# Mutating a minibinder against endoribonuclease YbeY

The target is the bacterial endoribonuclease YbeY.

Target sequence: MPRVEFFSEEPVRGLNIRKLRNFTSRAAGELSLQCPVNVVLTGSQGIKKLNRRFFSKTGVTDVMAFDLGRPPLPVGGKFCEIYVCLSEARKAALRLGHGIGKELRILIVHGLLHLSGMDDLSPSAKNKMLEAGDELVNKLER

Starting binder sequence: MAMTVAEFAEELQRRGIPESIELAIIEEALEELRASGSRSVEERDFYKGDARYRIRYEVDAATETVSLLSIERLPA

Structure prediction before any mutation:
Amino acid sequence: MPRVEFFSEEPVRGLNIRKLRNFTSRAAGELSLQCPVNVVLTGSQGIKKLNRRFFSKTGVTDVMAFDLGRPPLPVGGKFCEIYVCLSEARKAALRLGHGIGKELRILIVHGLLHLSGMDDLSPSAKNKMLEAGDELVNKLER
Amino acid sequence: MAMTVAEFAEELQRRGIPESIELAIIEEALEELRASGSRSVEERDFYKGDARYRIRYEVDAATETVSLLSIERLPA
């Protein structure tokens, strides 16, 4: 399984980081990802800066993934990063009626699916990604 | 050791600092370099796993350099 590390810009109180890391490593393995993965829990300002700098998009997304095509060279070789806005994740968890740990697993899987080559550029592609994400989360939770 | 902002960014990358945290630090360093002629020490906390870390760095606007002072794991 690929190496997974978690970082956070904000305090991680109320989060089981070890459990999330183990889940993410298993999910990355199921998707046959080869690169090391950093998962970064950001504040809203952090994710807006990334979105503006690298994607020229609005700040409406609650997860971003950087694939192998844009590694920070030359240090340490290639890796992948997934950015999750923690405040948006907490809002979504409340609205959807499940815990923050579940929401983070859903968002992380979406990031991993992007890294594996899926997209959500059309309604059909988005639905396929959502279905694949649900299947993977359910499989690993049992 | 004093270095340019570009060299400081490379040093942070070498130490495994994720891009969003690096960008926040570099943005702050650039703001401090534009401040008039003084030296400042800046701090930023981040979390790796469930451990809290503090990076400290010095910005010297007069020489246009940055020095990494420490990256330390803080007590729980």
């Amino acid at each position: 399984m690929p190496r997974v590390e978690f970082f956070s810009e904000e305090p991680v109180r109320g989060l089981n980081i070890r459990k999330l890391r183990n889940f993410t490593s298993r999910a990355a393995g199921e998707l046959s990802l080869q690169c090391p993965v950093n998962v970064v829990l950001t504040g809203s300002q952090g994710i807006k800066k990334l979105n503006r700098r690298f994607f020229s998009k609005t700040g409406v997304t609650d997860v971003m993934a950087f694939d192998l095509g844009r590694p920070p060279l030359p240090v340490g070789g290639k890796f992948c990063e997934i950015y999750v806005c923690l405040s948006e994740a907490r809002k979504a968890a409340l609205r959807l009626g499940h815990g923050i740990g579940k929401e983070l697993r859903i968002l992380i899987v979406h990031g991993l699916l992007h890294l594996s080559g899926m997209d959500d550029l059309s309604p059909s592609a988005k639905n396929k990604m959502l279905e694949a994400g649900d299947e993977l989360v359910n499989k690993l939770e049992r | 050791m004093a270095m340019t902002v570009a060299e400081f960014a490379e040093e942070l990358q070498r130490r495994g600092i994720p891009e969003s945290i690096e960008l926040a630090i570099i943005e702050e360093a650039l703001e401090e370099l534009r401040a008039s002629g003084s030296r400042s020490v800046e701090e930023r906390d981040f979390y790796k796993g469930d451990a809290r870390y503090r990076i400290r760095y010095e910005v010297d606007a007069a020489t246009e350099t940055v020095s990494l002072l420490s990256i330390e794991r803080l007590p729980a």

All structures and binding outcomes here are computed predictions, not experimental measurements.

## 1. Glu19→Gln + Ser20→Arg

In the predictions, Glu19→Gln + Ser20→Arg appears neutral for binding. In the binder's loop, Gln19 trades contact with target Leu50 for Leu68. In its second helix, Arg20 replaces a hydrogen bond to target Glu9 with a salt bridge, but also approaches the positively charged target Lys49. Attraction and repulsion may cancel, and the starting design remains the current lead.

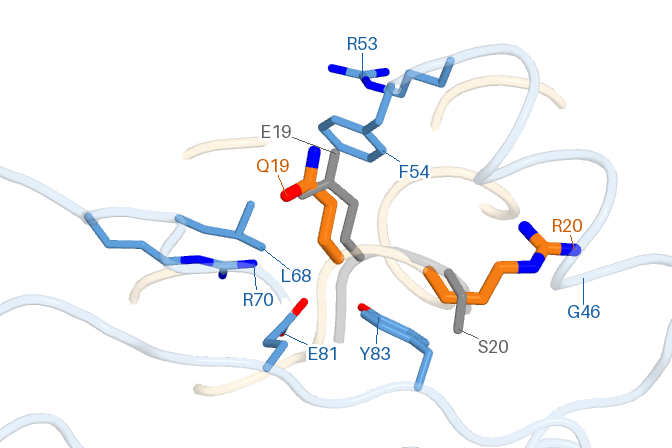
Glu19→Gln + Ser20→Arg, with old side chains gray, new ones orange, and target residues, including Phe54, Leu68 and Tyr83, blue. These views use one predicted model apiece and draw its polar contacts as dashes; the text follows the consensus of the predictions, so the two can differ.

## 2. Gln13→Arg + Glu19→Gln

Introduced into this binder, Gln13→Arg + Glu19→Gln is a predicted improvement for binding. Position 13, in the first helix, previously had no steady contact and now rests against target Arg70 despite their like charges. Binder Gln19 again exchanges target Leu50 for Leu68, and removing a negative charge near target Glu81 may help. Neither mutation is tested alone, and both are carried forward.

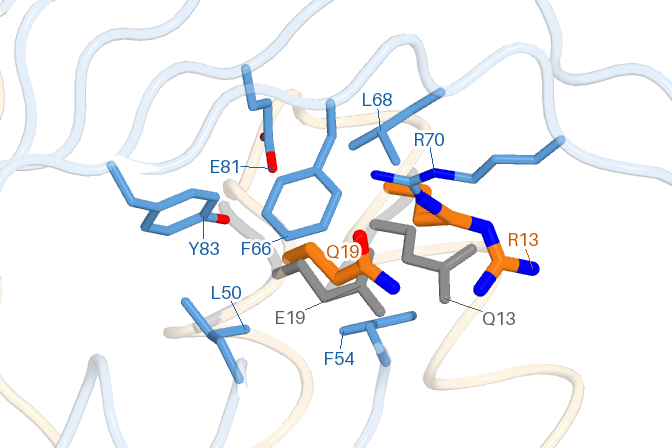
Gln13→Arg + Glu19→Gln with target Leu50, Phe54, Leu68, Arg70 and Glu81.

## 3. Ser20→Gly + Phe46→Tyr

Judged against the current lead, the Ser20→Gly + Phe46→Tyr candidate's modelled hold on the target is firmer. Gly20 gives up serine's packing against target Leu50 and Tyr83, but its backbone now hydrogen-bonds to Glu81 as well as Tyr83, perhaps because glycine lets the chain settle differently. On the binder's first strand, Tyr46 meets target Phe7 as phenylalanine did, and binder Arg44 gains a salt bridge to target Glu9. Both mutations are kept.

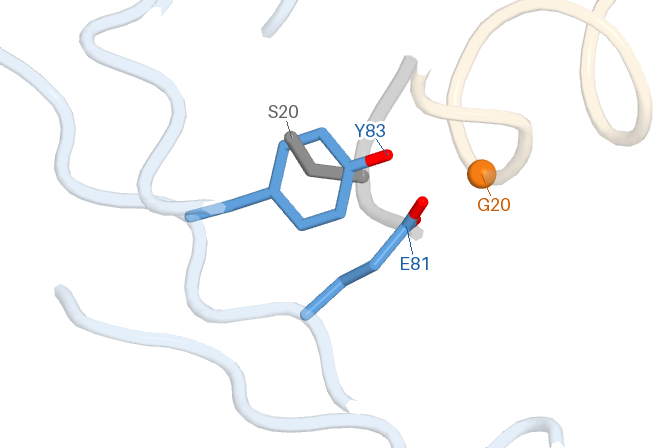
Ser20→Gly with target Glu81 and Tyr83, the old binder superimposed on the new pose.

## 4. Ala24→Val + Glu28→Asp

As modelled, Ala24→Val + Glu28→Asp appears to compromise binding. In the second helix, Ala24 sits against target Lys49, whereas valine only grazes it; Asp28 preserves the salt bridge to that lysine. Other helix residues gain contacts, but binder Arg44 loses its bridge to target Glu9. Both new residues favor helices less than those they replace, which may contribute. The pair is dropped.

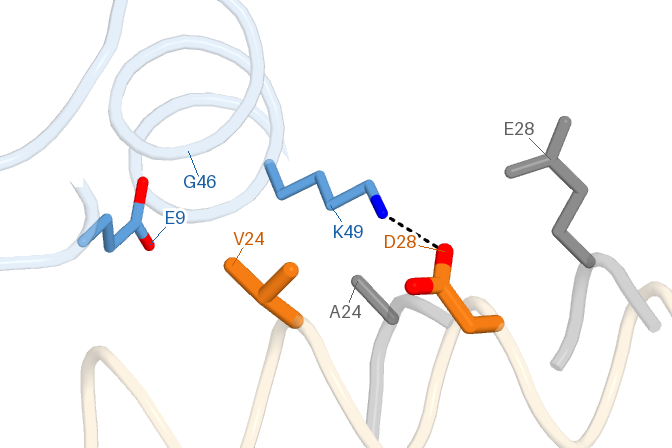
Ala24→Val + Glu28→Asp with target Glu9, Gly46 and Lys49, the old binder superimposed on the new pose.

## 5. Asp45→Leu + Tyr47→Phe

In this binder, Asp45→Leu + Tyr47→Phe is a large setback for predicted binding and is not kept. Strand position 45 only brushes target Glu9 in either form. Phe47 retains the backbone hydrogen bond to target Ser8 and contact with Glu10 and Pro11, but leans on Ser8 instead of Glu9. Binder Arg44 also loses its bridge to target Glu9. These modest changes do not readily explain so large a decline.

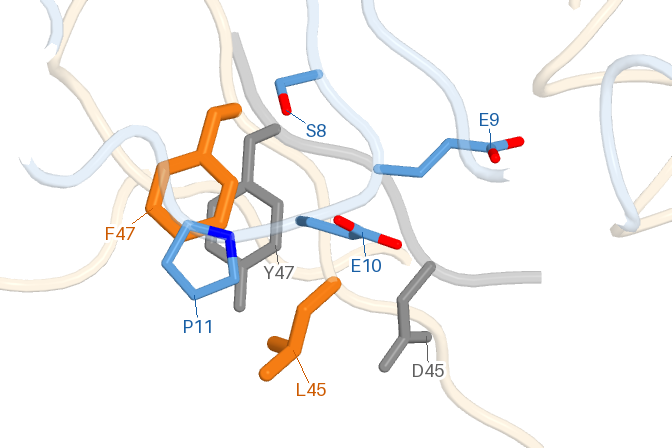
Asp45→Leu + Tyr47→Phe with target Ser8, Glu9, Glu10 and Pro11.

## 6. Arg44→Lys + Tyr47→Ile

Relative to the current lead, the Arg44→Lys + Tyr47→Ile candidate's predicted hold is far looser. No reliable pose emerges, so its contacts are unknown. In the lead, which stands, Arg44 pairs with target Glu9 and Tyr47 lies across target Glu9, Glu10 and Pro11. Lysine conserves the charge, but isoleucine may be a poor substitute for a broad ring.

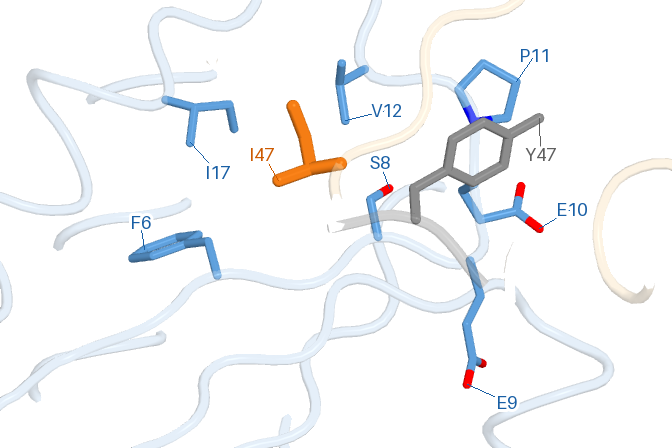
Tyr47→Ile with target Ser8, Glu9, Glu10, Pro11 and Val12.

## 7. Glu28→Asp + Tyr47→Ile

By the calculations, Glu28→Asp + Tyr47→Ile appears to compromise binding severely. Again the binder cannot be placed with confidence, and the candidate is discarded. Asp28 still reached target Lys49 in candidate 4, so suspicion falls on Ile47, shared with candidate 6, although that mutation is not isolated.

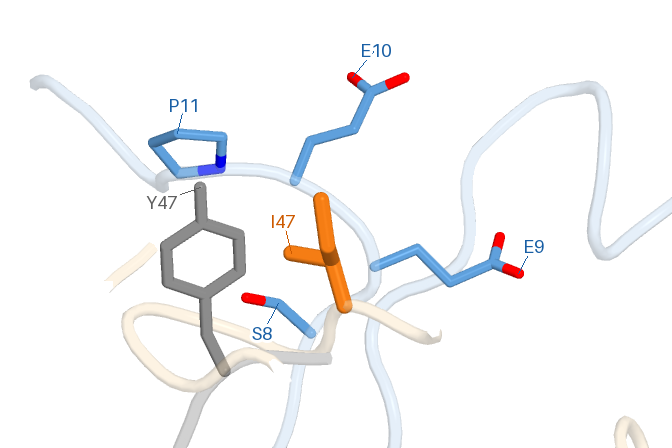
Tyr47→Ile with target Ser8 through Pro11, the candidate superimposed on the earlier design's pose.

## 8. Gly16→Tyr + Ile21→Leu

Brought into this binder, Gly16→Tyr + Ile21→Leu is a large predicted improvement for binding. Loop residue Gly16 hardly met the target, whereas tyrosine reaches target Arg3, Pro36 and Phe79. In the second helix, Leu21 keeps isoleucine's contacts with target Glu9, Leu50 and Tyr83, adding Gly46, Lys49 and a backbone hydrogen bond to Tyr83. Binder Lys48 gains a salt bridge to target Glu5, though it also nears the like-charged Arg3.

The ring plausibly covers unused surface while leucine, branching farther from the backbone, fits its site more fully. Both mutations join the current lead.

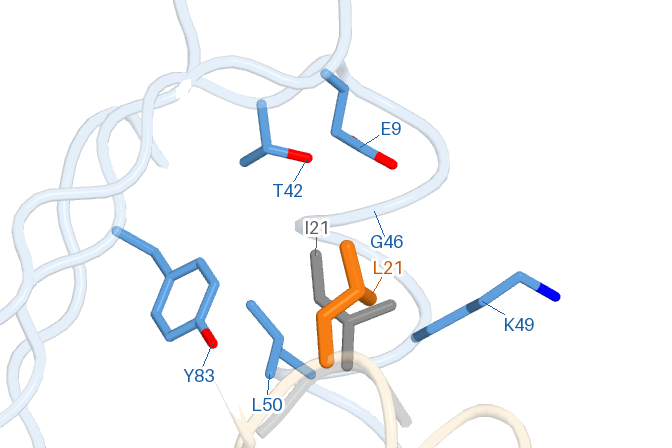
Ile21→Leu with target Glu9, Gly46, Lys49, Leu50 and Tyr83.

## 9. Tyr16→Gly + Gln19→Leu

Compared with the current lead, the Tyr16→Gly + Gln19→Leu candidate's computed hold is looser. Leu19 adds nonpolar contacts with target Phe54 and Leu73, but Gly16 abandons target Arg3, Pro36 and Phe79. The pose shifts, and binder Gly20 loses its hydrogen bond to target Glu81. The new packing seems insufficient compensation, and neither mutation is kept.

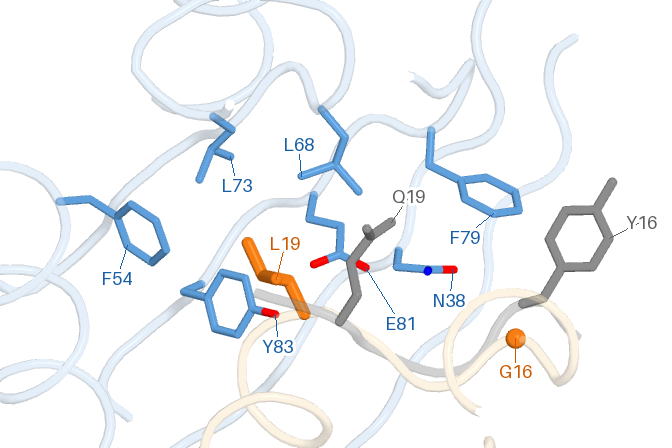
Tyr16→Gly + Gln19→Leu with target Phe54, Leu68, Leu73 and Phe79.

## 10. Tyr16→Phe + Gln19→Tyr

In the predictions, Tyr16→Phe + Gln19→Tyr appears to weaken binding. Phe16 retains target Arg3 but loses Pro36 and Phe79, while binder Tyr19 now touches that same Phe79. The hydroxyl at position 16 may matter, or the two rings may compete for space. The current lead is unchanged.

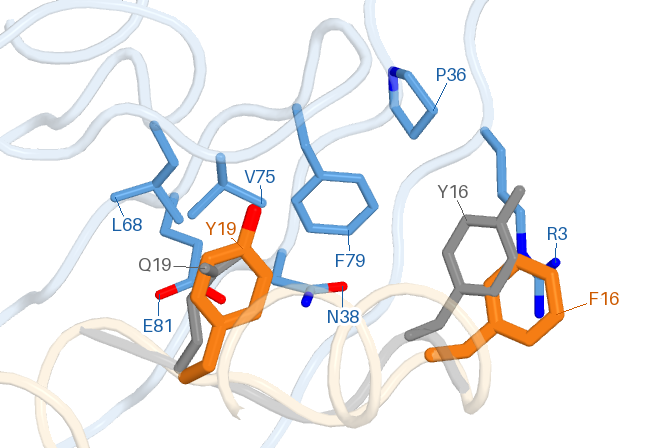
Tyr16→Phe + Gln19→Tyr with target Arg3, Pro36, Leu68 and Phe79.

## 11. Tyr16→Gly + Arg44→Ala

Introduced together, Tyr16→Gly + Arg44→Ala is a predicted setback for binding and is dropped. Gly16 loses the ring's packing against target Arg3, Pro36 and Phe79, and Ala44 cannot form the salt bridge to target Glu9. Either loss could account for the result.

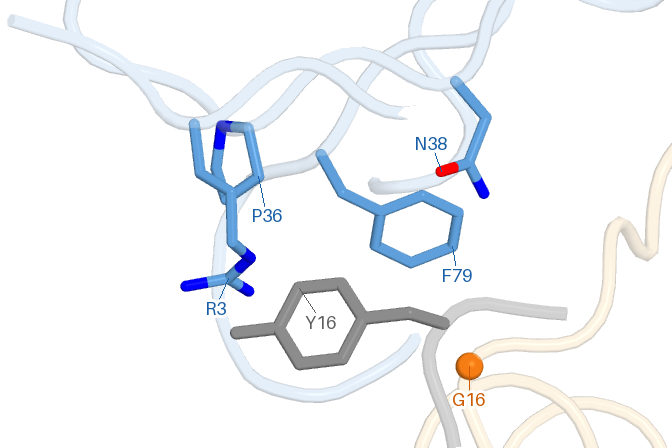
Tyr16→Gly with target Arg3, Pro36, Asn38 and Phe79.

## 12. Ile17→Asn + Asp45→Tyr

Judged against the current lead, the Ile17→Asn + Asp45→Tyr candidate's expected hold is far looser, and it is set aside without a dependable pose. Both original residues only skim the target, so their contacts do not explain this. They may instead support the shape of the binder's own loop and strand.

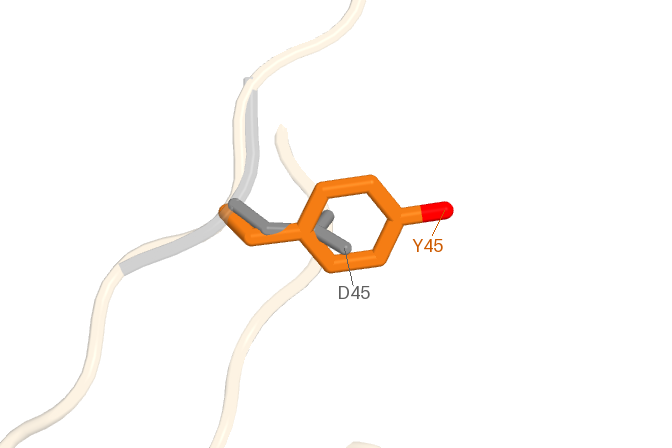
Asp45→Tyr, with the candidate superimposed on the earlier design's pose and no target residue near enough to draw.

## 13. Ile17→Gly + Gly20→Leu

As modelled, Ile17→Gly + Gly20→Leu appears to compromise binding. Gly17 gains a backbone hydrogen bond to target Asn38. Leu20 keeps its backbone bonds and nestles against target Phe54, Phe66, Leu68 and Tyr83. However, binder Tyr16 loses its packing, suggesting that local gains can come at the expense of a more useful contact nearby. Neither mutation is kept.

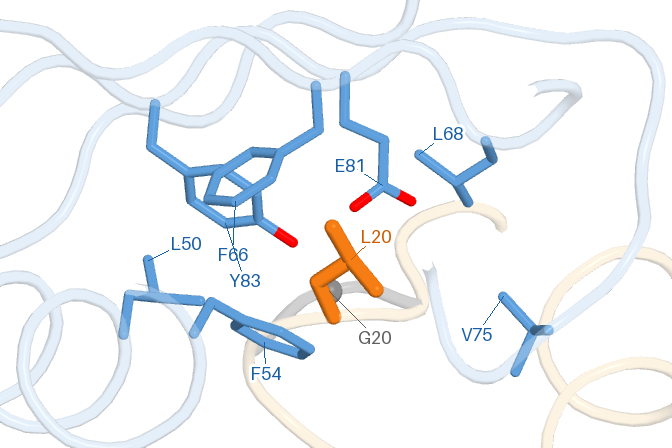
Gly20→Leu with target Phe54, Phe66, Leu68, Glu81 and Tyr83.

## 14. Tyr16→His + Ile25→Arg

In this binder, Tyr16→His + Ile25→Arg is a setback for computed binding. His16 hydrogen-bonds to target Arg3 but lacks tyrosine's packing. In the second helix, Arg25 exchanges contact with target Lys49 for a salt bridge to Glu9, and binder Leu21 also leaves that lysine. The polar gains apparently do not repay the lost packing, so the current lead stands.

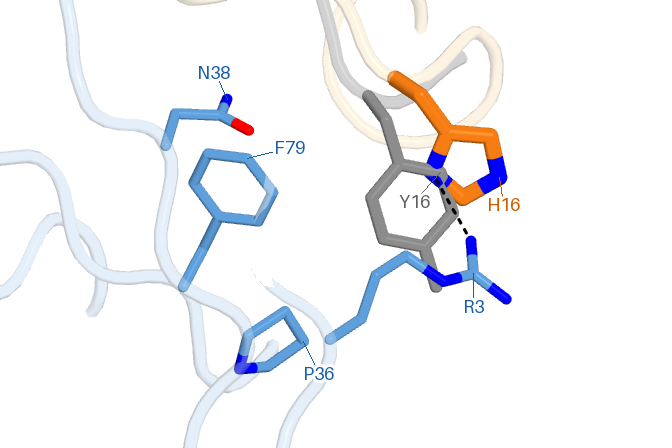
Tyr16→His with target Arg3, Pro36, Asn38 and Phe79.

## 15. Gln19→Phe + Tyr46→Phe

Beside the current lead, the Gln19→Phe + Tyr46→Phe candidate has a looser predicted hold and is dropped. Phe19 still meets target Leu68 and Glu81, and binder Phe46 still meets target Phe7. Elsewhere, binder Pro18 gains target Asn38 while binder Leu21 loses target Lys49. The contacts offer no clear explanation.

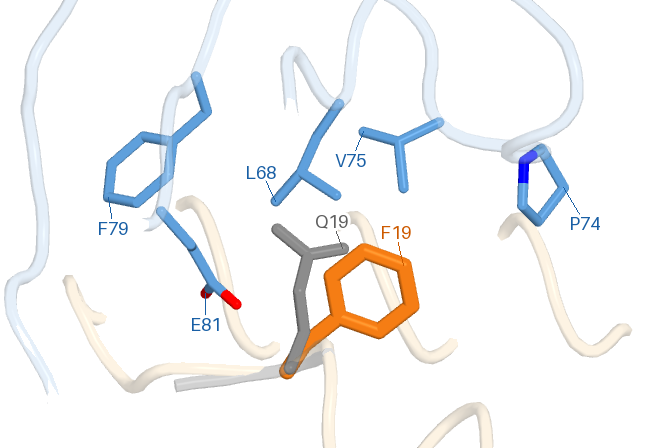
Gln19→Phe with target Leu68, Pro74, Val75, Phe79 and Glu81.

## 16. Tyr16→Glu + Glu27→Asp

By the calculations, Tyr16→Glu + Glu27→Asp appears to weaken binding greatly. Glu16 replaces the ring's packing with a salt bridge to target Arg3, and helix residue Asp27 leaves target Arg53 to pair with Lys49. The pose shifts, separating binder Arg13, Gly20 and Leu21 from target Phe79, Glu81 and Gly46, respectively. New charge pairs seem a poor exchange for that fit, and the candidate is discarded.

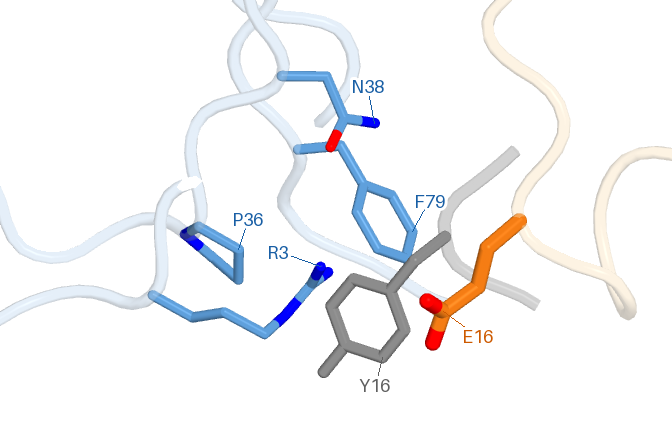
Tyr16→Glu with target Arg3, Pro36, Asn38 and Phe79.

## 17. Gln19→Val + Ala24→Gln

Placed in this binder, Gln19→Val + Ala24→Gln is a large predicted setback for binding. Val19 keeps target Leu68 and Glu81, and Gln24 keeps target Lys49 and Arg53. Yet binder Tyr16 loses target Phe79, and binder Leu21 loses target Lys49. The new shapes may disturb these neighbors, though the size of the effect remains unexplained. The current lead is retained.

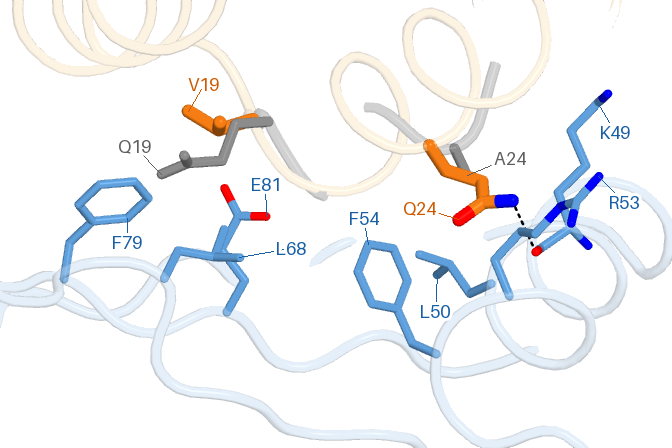
Gln19→Val + Ala24→Gln with target Lys49, Arg53, Leu68, Phe79 and Glu81.

## 18. Tyr16→Gly + Gly20→Ser

Judged against the current lead, the Tyr16→Gly + Gly20→Ser candidate's modelled hold is far looser. The ring's contacts vanish and the pose shifts, while Ser20 regains packing against target Leu50 and Tyr83 but loses the backbone bond to Glu81. The decline exceeds those of the other Tyr16→Gly candidates, consistent with a contribution from Gly20. Neither reversion is kept.

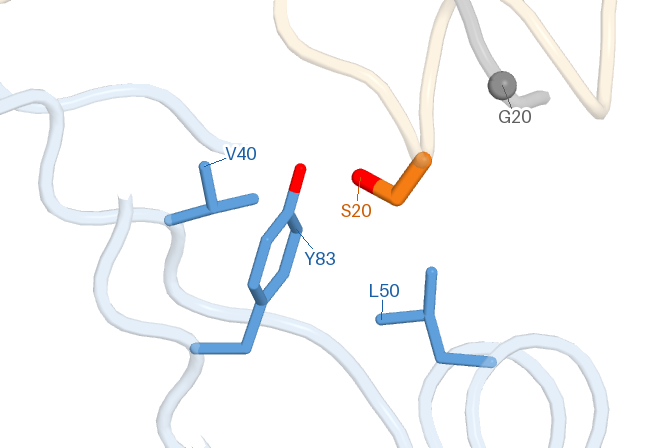
Gly20→Ser with target Val40, Leu50 and Tyr83, the old binder superimposed on the new pose.

## The final design

Candidate 8 is the best design overall, with a confidently modelled interface and far better predicted binding than the start. It carries Gln13→Arg + Gly16→Tyr + Glu19→Gln + Ser20→Gly + Ile21→Leu + Phe46→Tyr.

Final binder sequence: MAMTVAEFAEELRRRYIPQGLELAIIEEALEELRASGSRSVEERDYYKGDARYRIRYEVDAATETVSLLSIERLPA

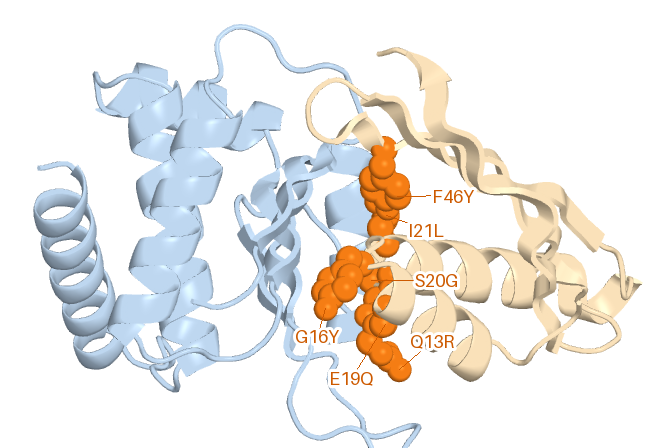
The final complex, with the target pale blue, the binder pale orange, and side chains that differ from the start as orange spheres.

## What YbeY wants from a binder

The predictions favor close packing from the binder's loop and second helix, although every candidate changes two residues, so individual preferences are inferences. Tyrosine at position 16 covers target Arg3, Pro36 and Phe79, and every candidate replacing it fares worse. Glycine at 20 bonds through its backbone to target Glu81 and Tyr83, while leucine at 21 fits among target Gly46, Lys49, Leu50 and Tyr83. Around them, the favored design has arginine at 13 against target Phe79, neutral, polar glutamine at 19, small alanine at 24, and glutamate at 28 opposite target Lys49.

Along the binder's strand, the predictions favor Tyr46 against target Phe7, and Tyr47 paired by its backbone with target Ser8 while covering Glu9 through Pro11. The binder's positive Arg44 and Lys48 complement target Glu9 and Glu5.

The predictions disfavor candidates with hydrophobic or aromatic replacements at 19, larger residues at 24, or substitutions at 47. Binder Ile17 and Asp45 also deserve caution despite their faint contacts. Above all, they favor preserving the packing of Tyr16 and Leu21 over adding a salt bridge or nonpolar contact that displaces it.